Shaping an antibody against a DUF3551 protein

A tyrosine on one of the target's helices lies where both antibody chains reach it, offering its ring for packing and its backbone for hydrogen bonding. The target is a DUF3551 domain-containing protein from Azonexaceae, possibly just one domain of it, and the binder is an antibody Fv.

Target: MTATILLAAASCLMITNPDQRAYCKALESGRQTDCTAIADYALRTRCKAELGGEPANCYTISDTEQRALCLAKAK

Starting binder: VH: EVQLVESGGGLVQPGGSLRLSCAASGFTISDSTMSWVRQAPGKGLEWVSLIIVGGDITYYADSVKGRFTISRDNSKNTLYLQMNSLRAEDTAVYYCARSFTDSGGRFSIVWGQGTLVTVSS VL: DIQMTQSPSSLSASVGDRVTITCQASQDIDDDLNWYQQKPGKAPKLLIYDASRLQTGVPSRFSGSGSGTDFTFTISSLQPEDIATYYCQQFNVKTQTFGQGTKVEIK

Predicted structure:
Amino acid sequence: MTATILLAAASCLMITNPDQRAYCKALESGRQTDCTAIADYALRTRCKAELGGEPANCYTISDTEQRALCLAKAK
Amino acid sequence: EVQLVESGGGLVQPGGSLRLSCAASGFTISDSTMSWVRQAPGKGLEWVSLIIVGGDITYYADSVKGRFTISRDNSKNTLYLQMNSLRAEDTAVYYCARSFTDSGGRFSIVWGQGTLVTVSS
Amino acid sequence: DIQMTQSPSSLSASVGDRVTITCQASQDIDDDLNWYQQKPGKAPKLLIYDASRLQTGVPSRFSGSGSGTDFTFTISSLQPEDIATYYCQQFNVKTQTFGQGTKVEIK
């Protein structure tokens, strides 16, 4: 029970923010299609770019910091 | 309040050149990724070119590579499309478009009303 | 280049009818697909981005679904102001492409 709770603390299921939880799950699975659960456009676009999606799509993100993160994480 | 106004279209002979302008108001043109999209009479939409937010990186459709150049002049808040070696198949209404993320974290795109280019002998 | 094939090329329906348009990509494009409405003589208008996300101010009768290669655009109850040509667009690669369009008319 206690060990299971500690292992679950590293689990995506422990994340309360829905977008951050979806992002965590997508990185865990490695599937770009799991990024579709992310509501925020900038985070969804970064998720896709990080998992092999088109890096040029990062340039549609208006926020300078979020765009820079998208480009830095792109593969 | 955001507006894009294309100009510079007209009649030109094959092999000729034309420069299209897209005057932007209500935003700073370098703060958004800007595109050109064209539509031949009675036909569908065709992406032409893109210039990224804040930089000079450009992408082109294969049909226009080497002939068209997208650029912007930040001091005039204006996007350009320099079209050289024009062909009959370049006849179209040319739209400029702004791609951005709004304050609600949603993707958005704003279009101009277009300018007609006719390439005919 | 990624080819986008829309079906049907045109359709005619009555006010209140459910209208369905499909778009098929020549390769997996994830959900990197937009839907546009274009009325005669006007610039296109974005209705749906990322296959299923409704643009601000777009009526809820419009919806989109799909991922991979097969995408569906639906008008749940056709209105007179929905007369237009509808286009899908992929942005999965740098060289973006549009479907050929679907013209929607009222009977």

Every complex here is a model, and every binding outcome is a prediction drawn from such models rather than a measurement. HC and LC mark the binder's heavy and light chains, each numbered sequentially.

That tyrosine is target Tyr41, initially contacted by HC Thr101, Gly105 and Phe107 and by LC Tyr49 and Asp50. The heavy chain also covers target Tyr59, Thr60 and Arg67, while light-chain aspartates pair with target Arg44 and Lys48. The starting binder is our first running best.

1. The LC D30N mutant should bind the target more avidly than the running best. In CDR-L1, LC Asp30 rests against target Gln32 and Thr33, whereas asparagine hydrogen-bonds to Gln32. An amide can donate a hydrogen bond where a carboxylate cannot, and either this or the removal of charge may explain the gain. The mutation is carried forward.

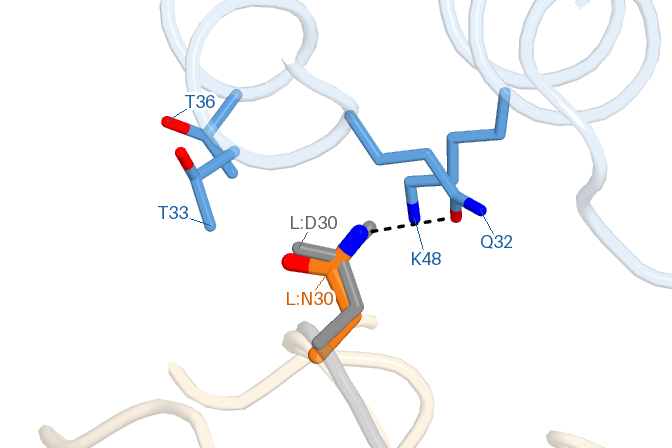
LC D30N, with the old side chain gray, the new one orange, and target Gln32, Thr33, Thr36 and Lys48 blue. Only one of the repeated predictions is pictured each time, with dashes for its possible hydrogen bonds; some don't hold up in repeat predictions, and the text doesn't count them.

2. With HC T33V and HC G105V, the binder is expected to bind far less tightly. HC Thr33 in CDR-H1 hydrogen-bonds to the backbone of target Tyr59, and HC Gly105 in CDR-H3 pairs backbone to backbone with target Tyr41. The mutant cannot be placed reliably. Valine lacks threonine's hydroxyl and glycine's flexibility, so either mutation could be responsible.

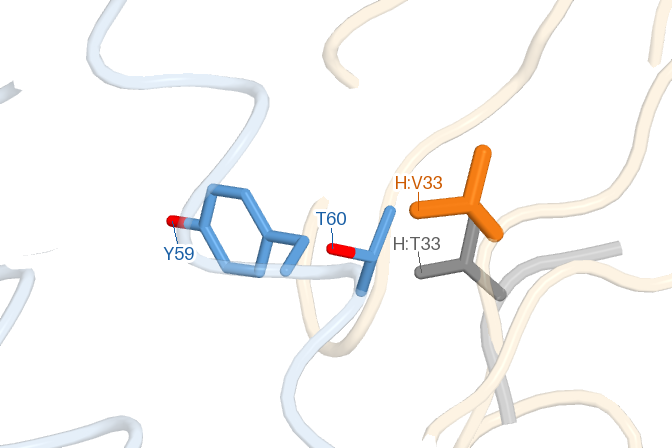
HC T33V beside target Tyr59 and Thr60.

3. The LC F91Y form of the binder is predicted to grip the target about as tightly as the running best. This CDR-L3 position hydrogen-bonds to target Asn57 through its backbone both before and after, so the added hydroxyl appears to offer little. Phenylalanine stays.

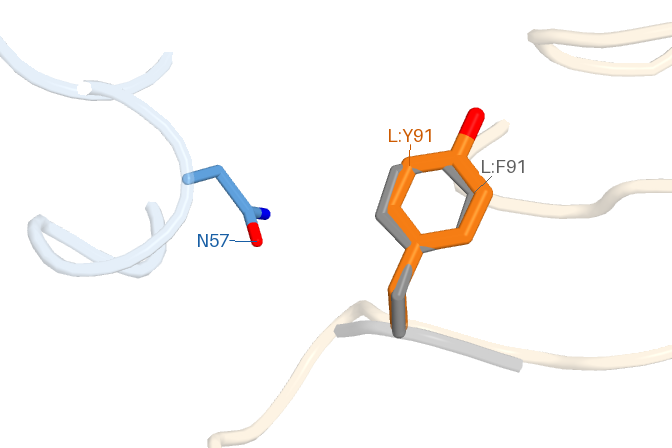
LC F91Y beside target Asn57.

4. The modeled interaction between the target and the variant with HC F107I and LC N30L suffers greatly. HC Phe107 in CDR-H3 lies against target Tyr41 and Thr60, and LC Asn30 bonds to target Gln32. Removing the ring and the amide plausibly disrupts both patches, but no dependable complex emerges to show how.

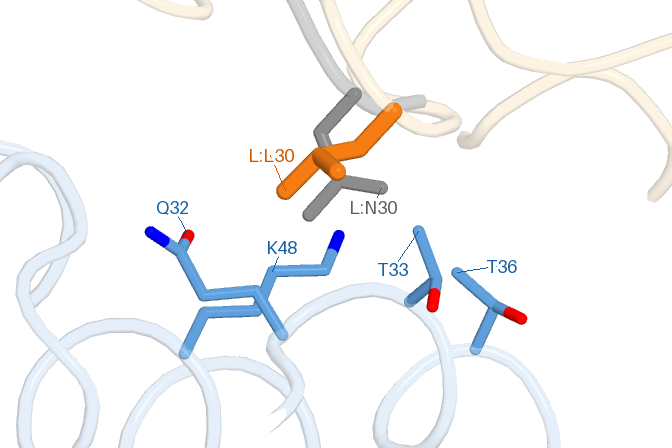
LC N30L near target Gln32, Thr33, Thr36 and Lys48.

5. The binder with HC G105D and HC F107Y is predicted to roughly match the running best. HC Asp105 preserves the backbone bond to target Tyr41, though its charge approaches that of target Asp40. HC Tyr107 covers target Tyr41 and Thr60 as phenylalanine does, suggesting that either ring can serve. Neither mutation is kept.

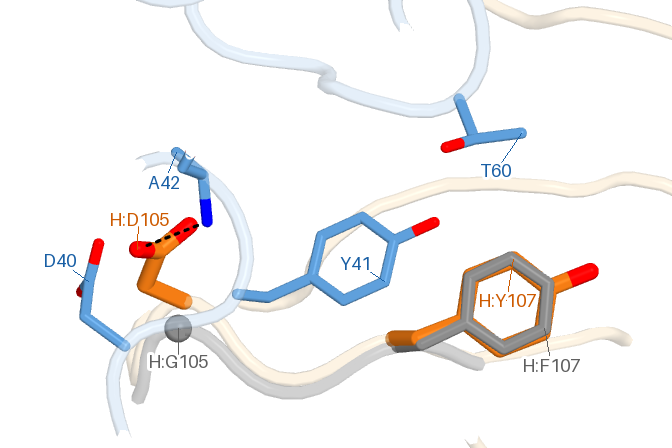
HC G105D and F107Y with target Asp40, Tyr41, Ala42 and Thr60.

6. The LC D50G mutant should bind the target less avidly than the running best. LC Asp50 in CDR-L2 forms a salt bridge with target Arg44, while glycine makes no lasting contact. Packing also lapses between HC Tyr59 and target Ala56, and between LC Asn30 and target Gln32. The missing charge pair is the likeliest cause.

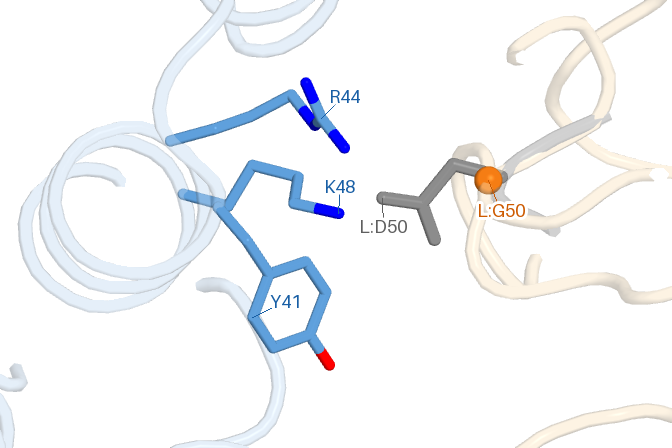
LC D50G near target Tyr41, Arg44 and Lys48.

7. With HC F107N and LC N30Q, the binder is expected to bind much less tightly. A small polar group replaces the ring against target Tyr41 and Thr60, and the amide facing target Gln32 gains a longer stalk. The new contacts are too uncertain to read. Loss of the ring is a suspect, as in trial 4, but both trials also alter LC Asn30.

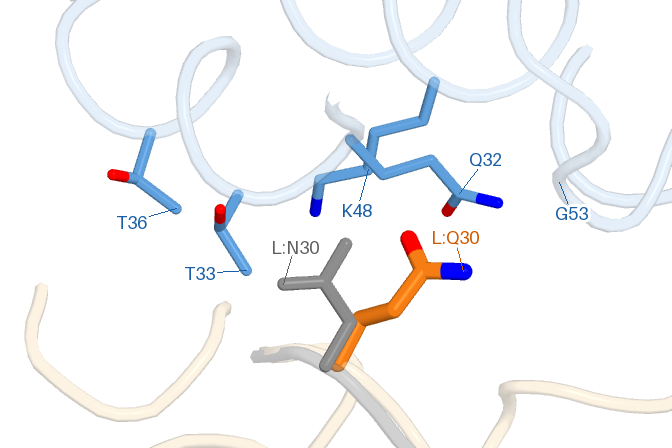
LC N30Q, laid onto the earlier design's pose, near target Gln32, Thr33 and Lys48.

8. The HC Y59D form should grip the target about as tightly as the running best. This CDR-H2 position loses contact with target Ala56, which LC Lys94 now touches while giving up its salt bridge to target Glu54. HC Thr101 gains a backbone bond to target Thr60 as HC Gly105 loses its own to target Tyr41. These shifts may cancel, and the mutation is left behind.

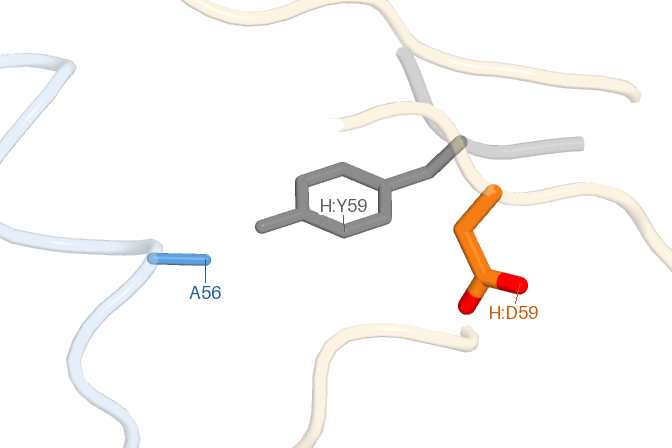
HC Y59D beside target Ala56.

9. The predicted interaction between the target and the LC N30E variant suffers. Glutamate leans on target Gln32 and Thr33 without asparagine's hydrogen bond, much like the original aspartate. Both acids trail asparagine, which suggests that a neutral donor suits this spot better than a negative charge.

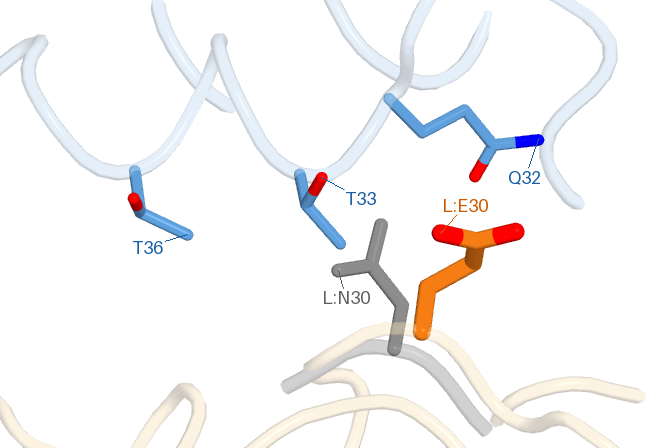
LC N30E near target Gln32, Thr33 and Thr36.

10. The binder with HC S99I and LC R53F is predicted to outbind the running best. In CDR-H3, serine only grazes target Thr60, whereas isoleucine packs against it. In CDR-L2, arginine bonds to the backbone of target Thr36 and Ile38 but puts positive charge beside target Arg44; phenylalanine gives up those bonds and contacts Arg44 without repulsion. Elsewhere, LC Asp31 gains a hydrogen bond to target Thr36, and HC Gly105 loses its bond to target Tyr41. Fuller packing, charge relief or both may help, and both mutations are carried forward.

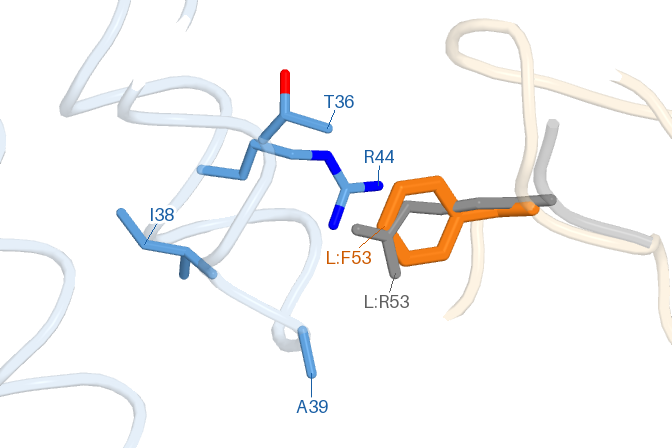
LC R53F with target Thr36, Ile38, Ala39 and Arg44.

11. The HC G54E mutant should bind the target much as the running best does. Glycine in CDR-H2 has no stable contact, while glutamate forms a salt bridge with target Arg67. The cost of stripping water from the charges and ordering a long side chain may offset the attraction. Glycine stays.

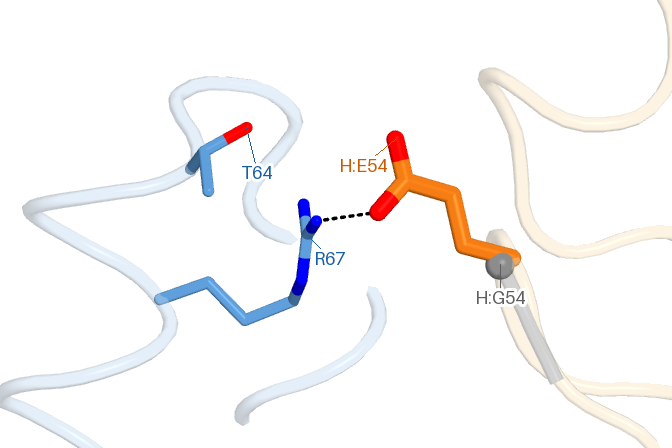
HC G54E near target Thr64 and Arg67.

12. With HC Y59H and LC D50E, the binder is expected to bind less tightly. Histidine lets go of target Ala56. Glutamate retains aspartate's salt bridges to target Arg44 and Lys48 and also reaches target Tyr41, from which HC Thr101 and LC Tyr49 withdraw. Since trial 8 tolerates the loss of HC Tyr59, crowding by the longer acid is plausible, though it is not tested alone.

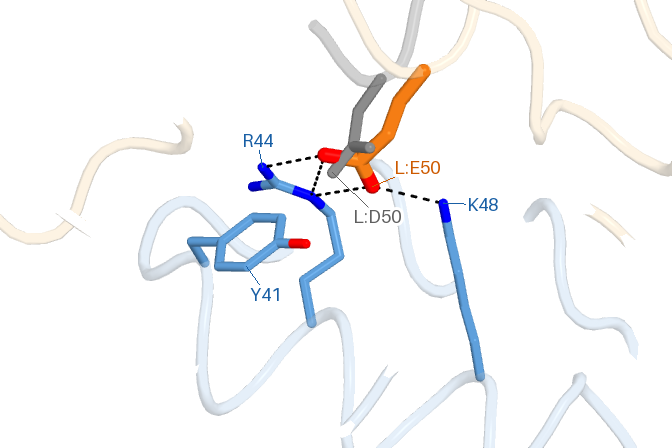
LC D50E with target Tyr41, Arg44 and Lys48.

13. The HC I99V form is computed to grip the target about as tightly as the running best. Valine still sits against target Thr60, to which HC Thr101 adds a backbone bond. Either branched hydrophobic side chain seems sufficient, and isoleucine is retained.

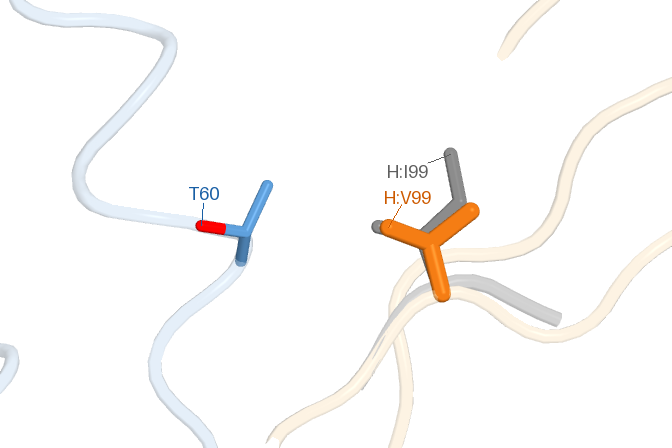
HC I99V beside target Thr60.

14. The modeled interaction between the target and the variant with HC I99A and LC F53L suffers. Packing against target Thr60 and Arg44, respectively, dwindles to glancing contact. LC Asp31 also loses its hydrogen bond to target Thr36, although HC Thr101 and Gly105 gain bonds to the target's backbone. Looser packing may explain the decline, but we cannot divide it between the mutations.

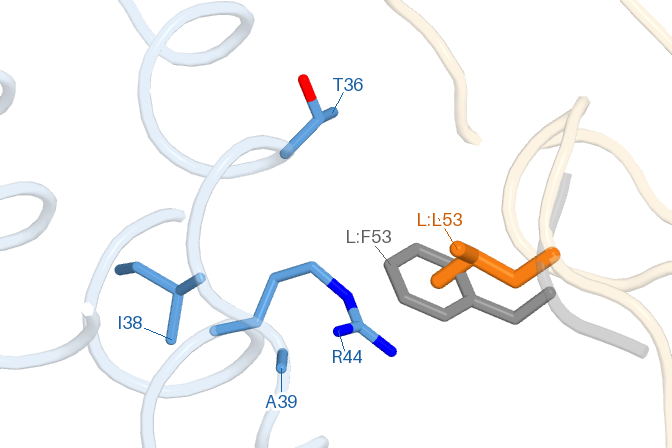
LC F53L with target Thr36, Ile38, Ala39 and Arg44.

15. The binder with LC N30E and LC K94Y is predicted to underperform the running best. Glutamate exchanges the hydrogen bond to target Gln32 for one to the backbone of target Glu54. In CDR-L3, tyrosine trades lysine's salt bridge with that same Glu54 for packing against target Ala56 and Tyr59. N30E is unfavorable alone in trial 9, so the tyrosine's share is unclear.

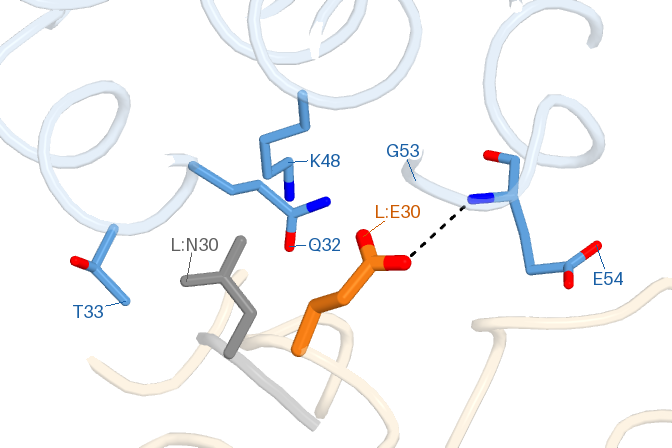
LC N30E near target Gln32, Gly53 and Glu54.

16. The mutant with HC V53P and LC F53L should bind the target more avidly than the running best. Proline in CDR-H2 keeps valine's contacts with target Tyr59 and Arg67, and leucine here maintains the packing against target Arg44. HC Asp31, Thr101 and Gly105 gain hydrogen bonds to target Arg67, Thr60 and Tyr41, respectively, while LC Asp31 and Phe91 lose theirs and HC Tyr59 leaves target Ala56. Proline may steady a useful loop shape, but its effect is not isolated. Both mutations are carried forward.

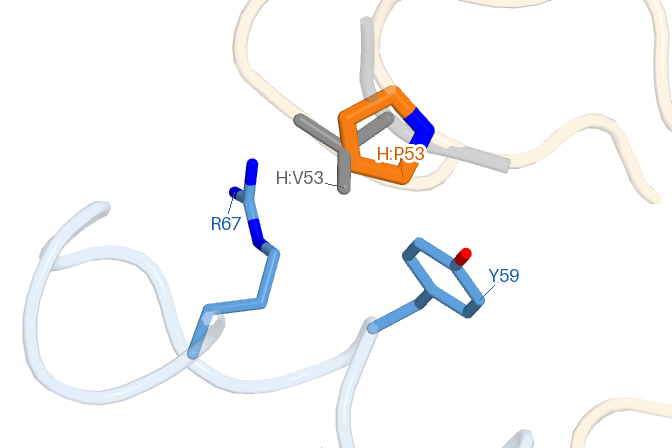
HC V53P beside target Tyr59 and Arg67.

17. With HC T33Q and LC K94Y, the binder is expected to bind far less tightly. Glutamine loses threonine's bond to the backbone of target Tyr59 and merely brushes the surface. Tyrosine bonds to target Glu54 through its own backbone, without lysine's salt bridge, and neighboring CDR-L3 contacts rearrange. Together with trial 2, this hints that the short hydroxyl side chain of HC Thr33 matters, although neither trial changes it alone.

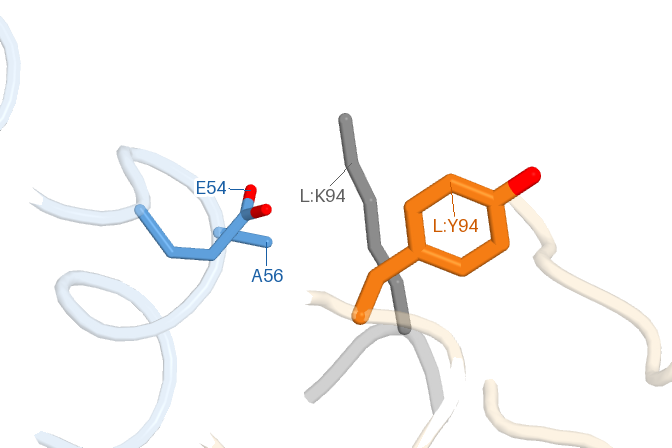
LC K94Y near target Glu54 and Ala56.

18. The LC K94N form should grip the target about as tightly as the running best. Asparagine only skims target Glu54 and Ala56, and the salt bridge disappears, as do the hydrogen bonds from HC Asp31 and LC Asn30. The contacts do not explain why these losses cost so little. Lysine stays.

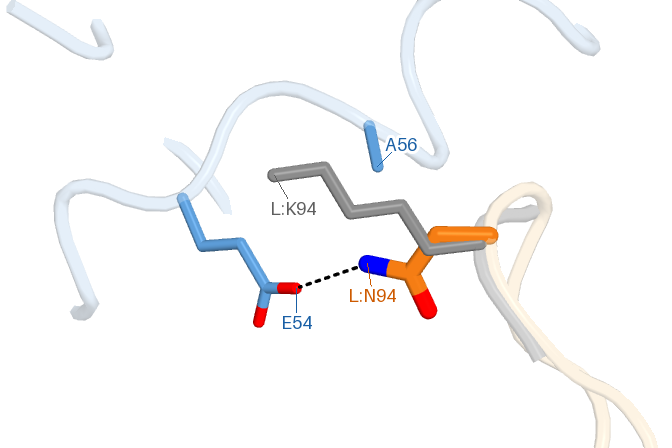
LC K94N near target Glu54 and Ala56.

The overall best is the design from trial 16, which differs from the start by HC V53P, HC S99I, LC D30N and LC R53L. Its interface is modeled with confidence, and it is predicted to bind far better than the starting binder.

Final binder: VH: EVQLVESGGGLVQPGGSLRLSCAASGFTISDSTMSWVRQAPGKGLEWVSLIIPGGDITYYADSVKGRFTISRDNSKNTLYLQMNSLRAEDTAVYYCARIFTDSGGRFSIVWGQGTLVTVSS VL: DIQMTQSPSSLSASVGDRVTITCQASQDINDDLNWYQQKPGKAPKLLIYDASLLQTGVPSRFSGSGSGTDFTFTISSLQPEDIATYYCQQFNVKTQTFGQGTKVEIK

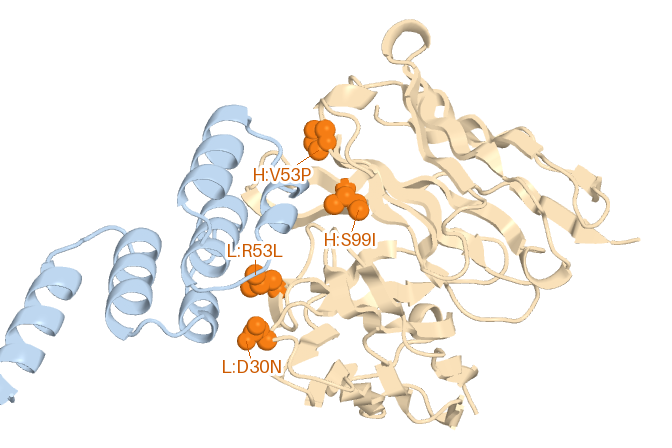
The whole final complex, with the target pale blue, the binder pale orange, and side chains that differ from the start as orange spheres.

What does this target want from a binder? Around target Tyr41 and Thr60, the predictions favor an aromatic ring at HC 107 and isoleucine or valine at HC 99, alongside the hydrogen bonds of HC Thr101. At target Tyr59, they favor threonine at HC 33 to bond to the backbone, with proline at HC 53 packing nearby. Much of this evidence comes from paired mutations, so the individual assignments remain inferences.

On the light chain, the predictions favor aspartate at LC 50, joining LC Asp31 and Asp32 opposite target Arg44 and Lys48. They also favor asparagine at LC 30 facing target Gln32 and, again from paired mutations, an uncharged hydrophobic residue at LC 53. HC Tyr59 and LC Lys94 each tolerate a replacement, and an extra salt bridge from HC 54 brings no predicted gain. The models argue against an acid at LC 30, against removing the acid at LC 50, and most strongly against combinations that sacrifice HC Thr33 or the ring at HC 107.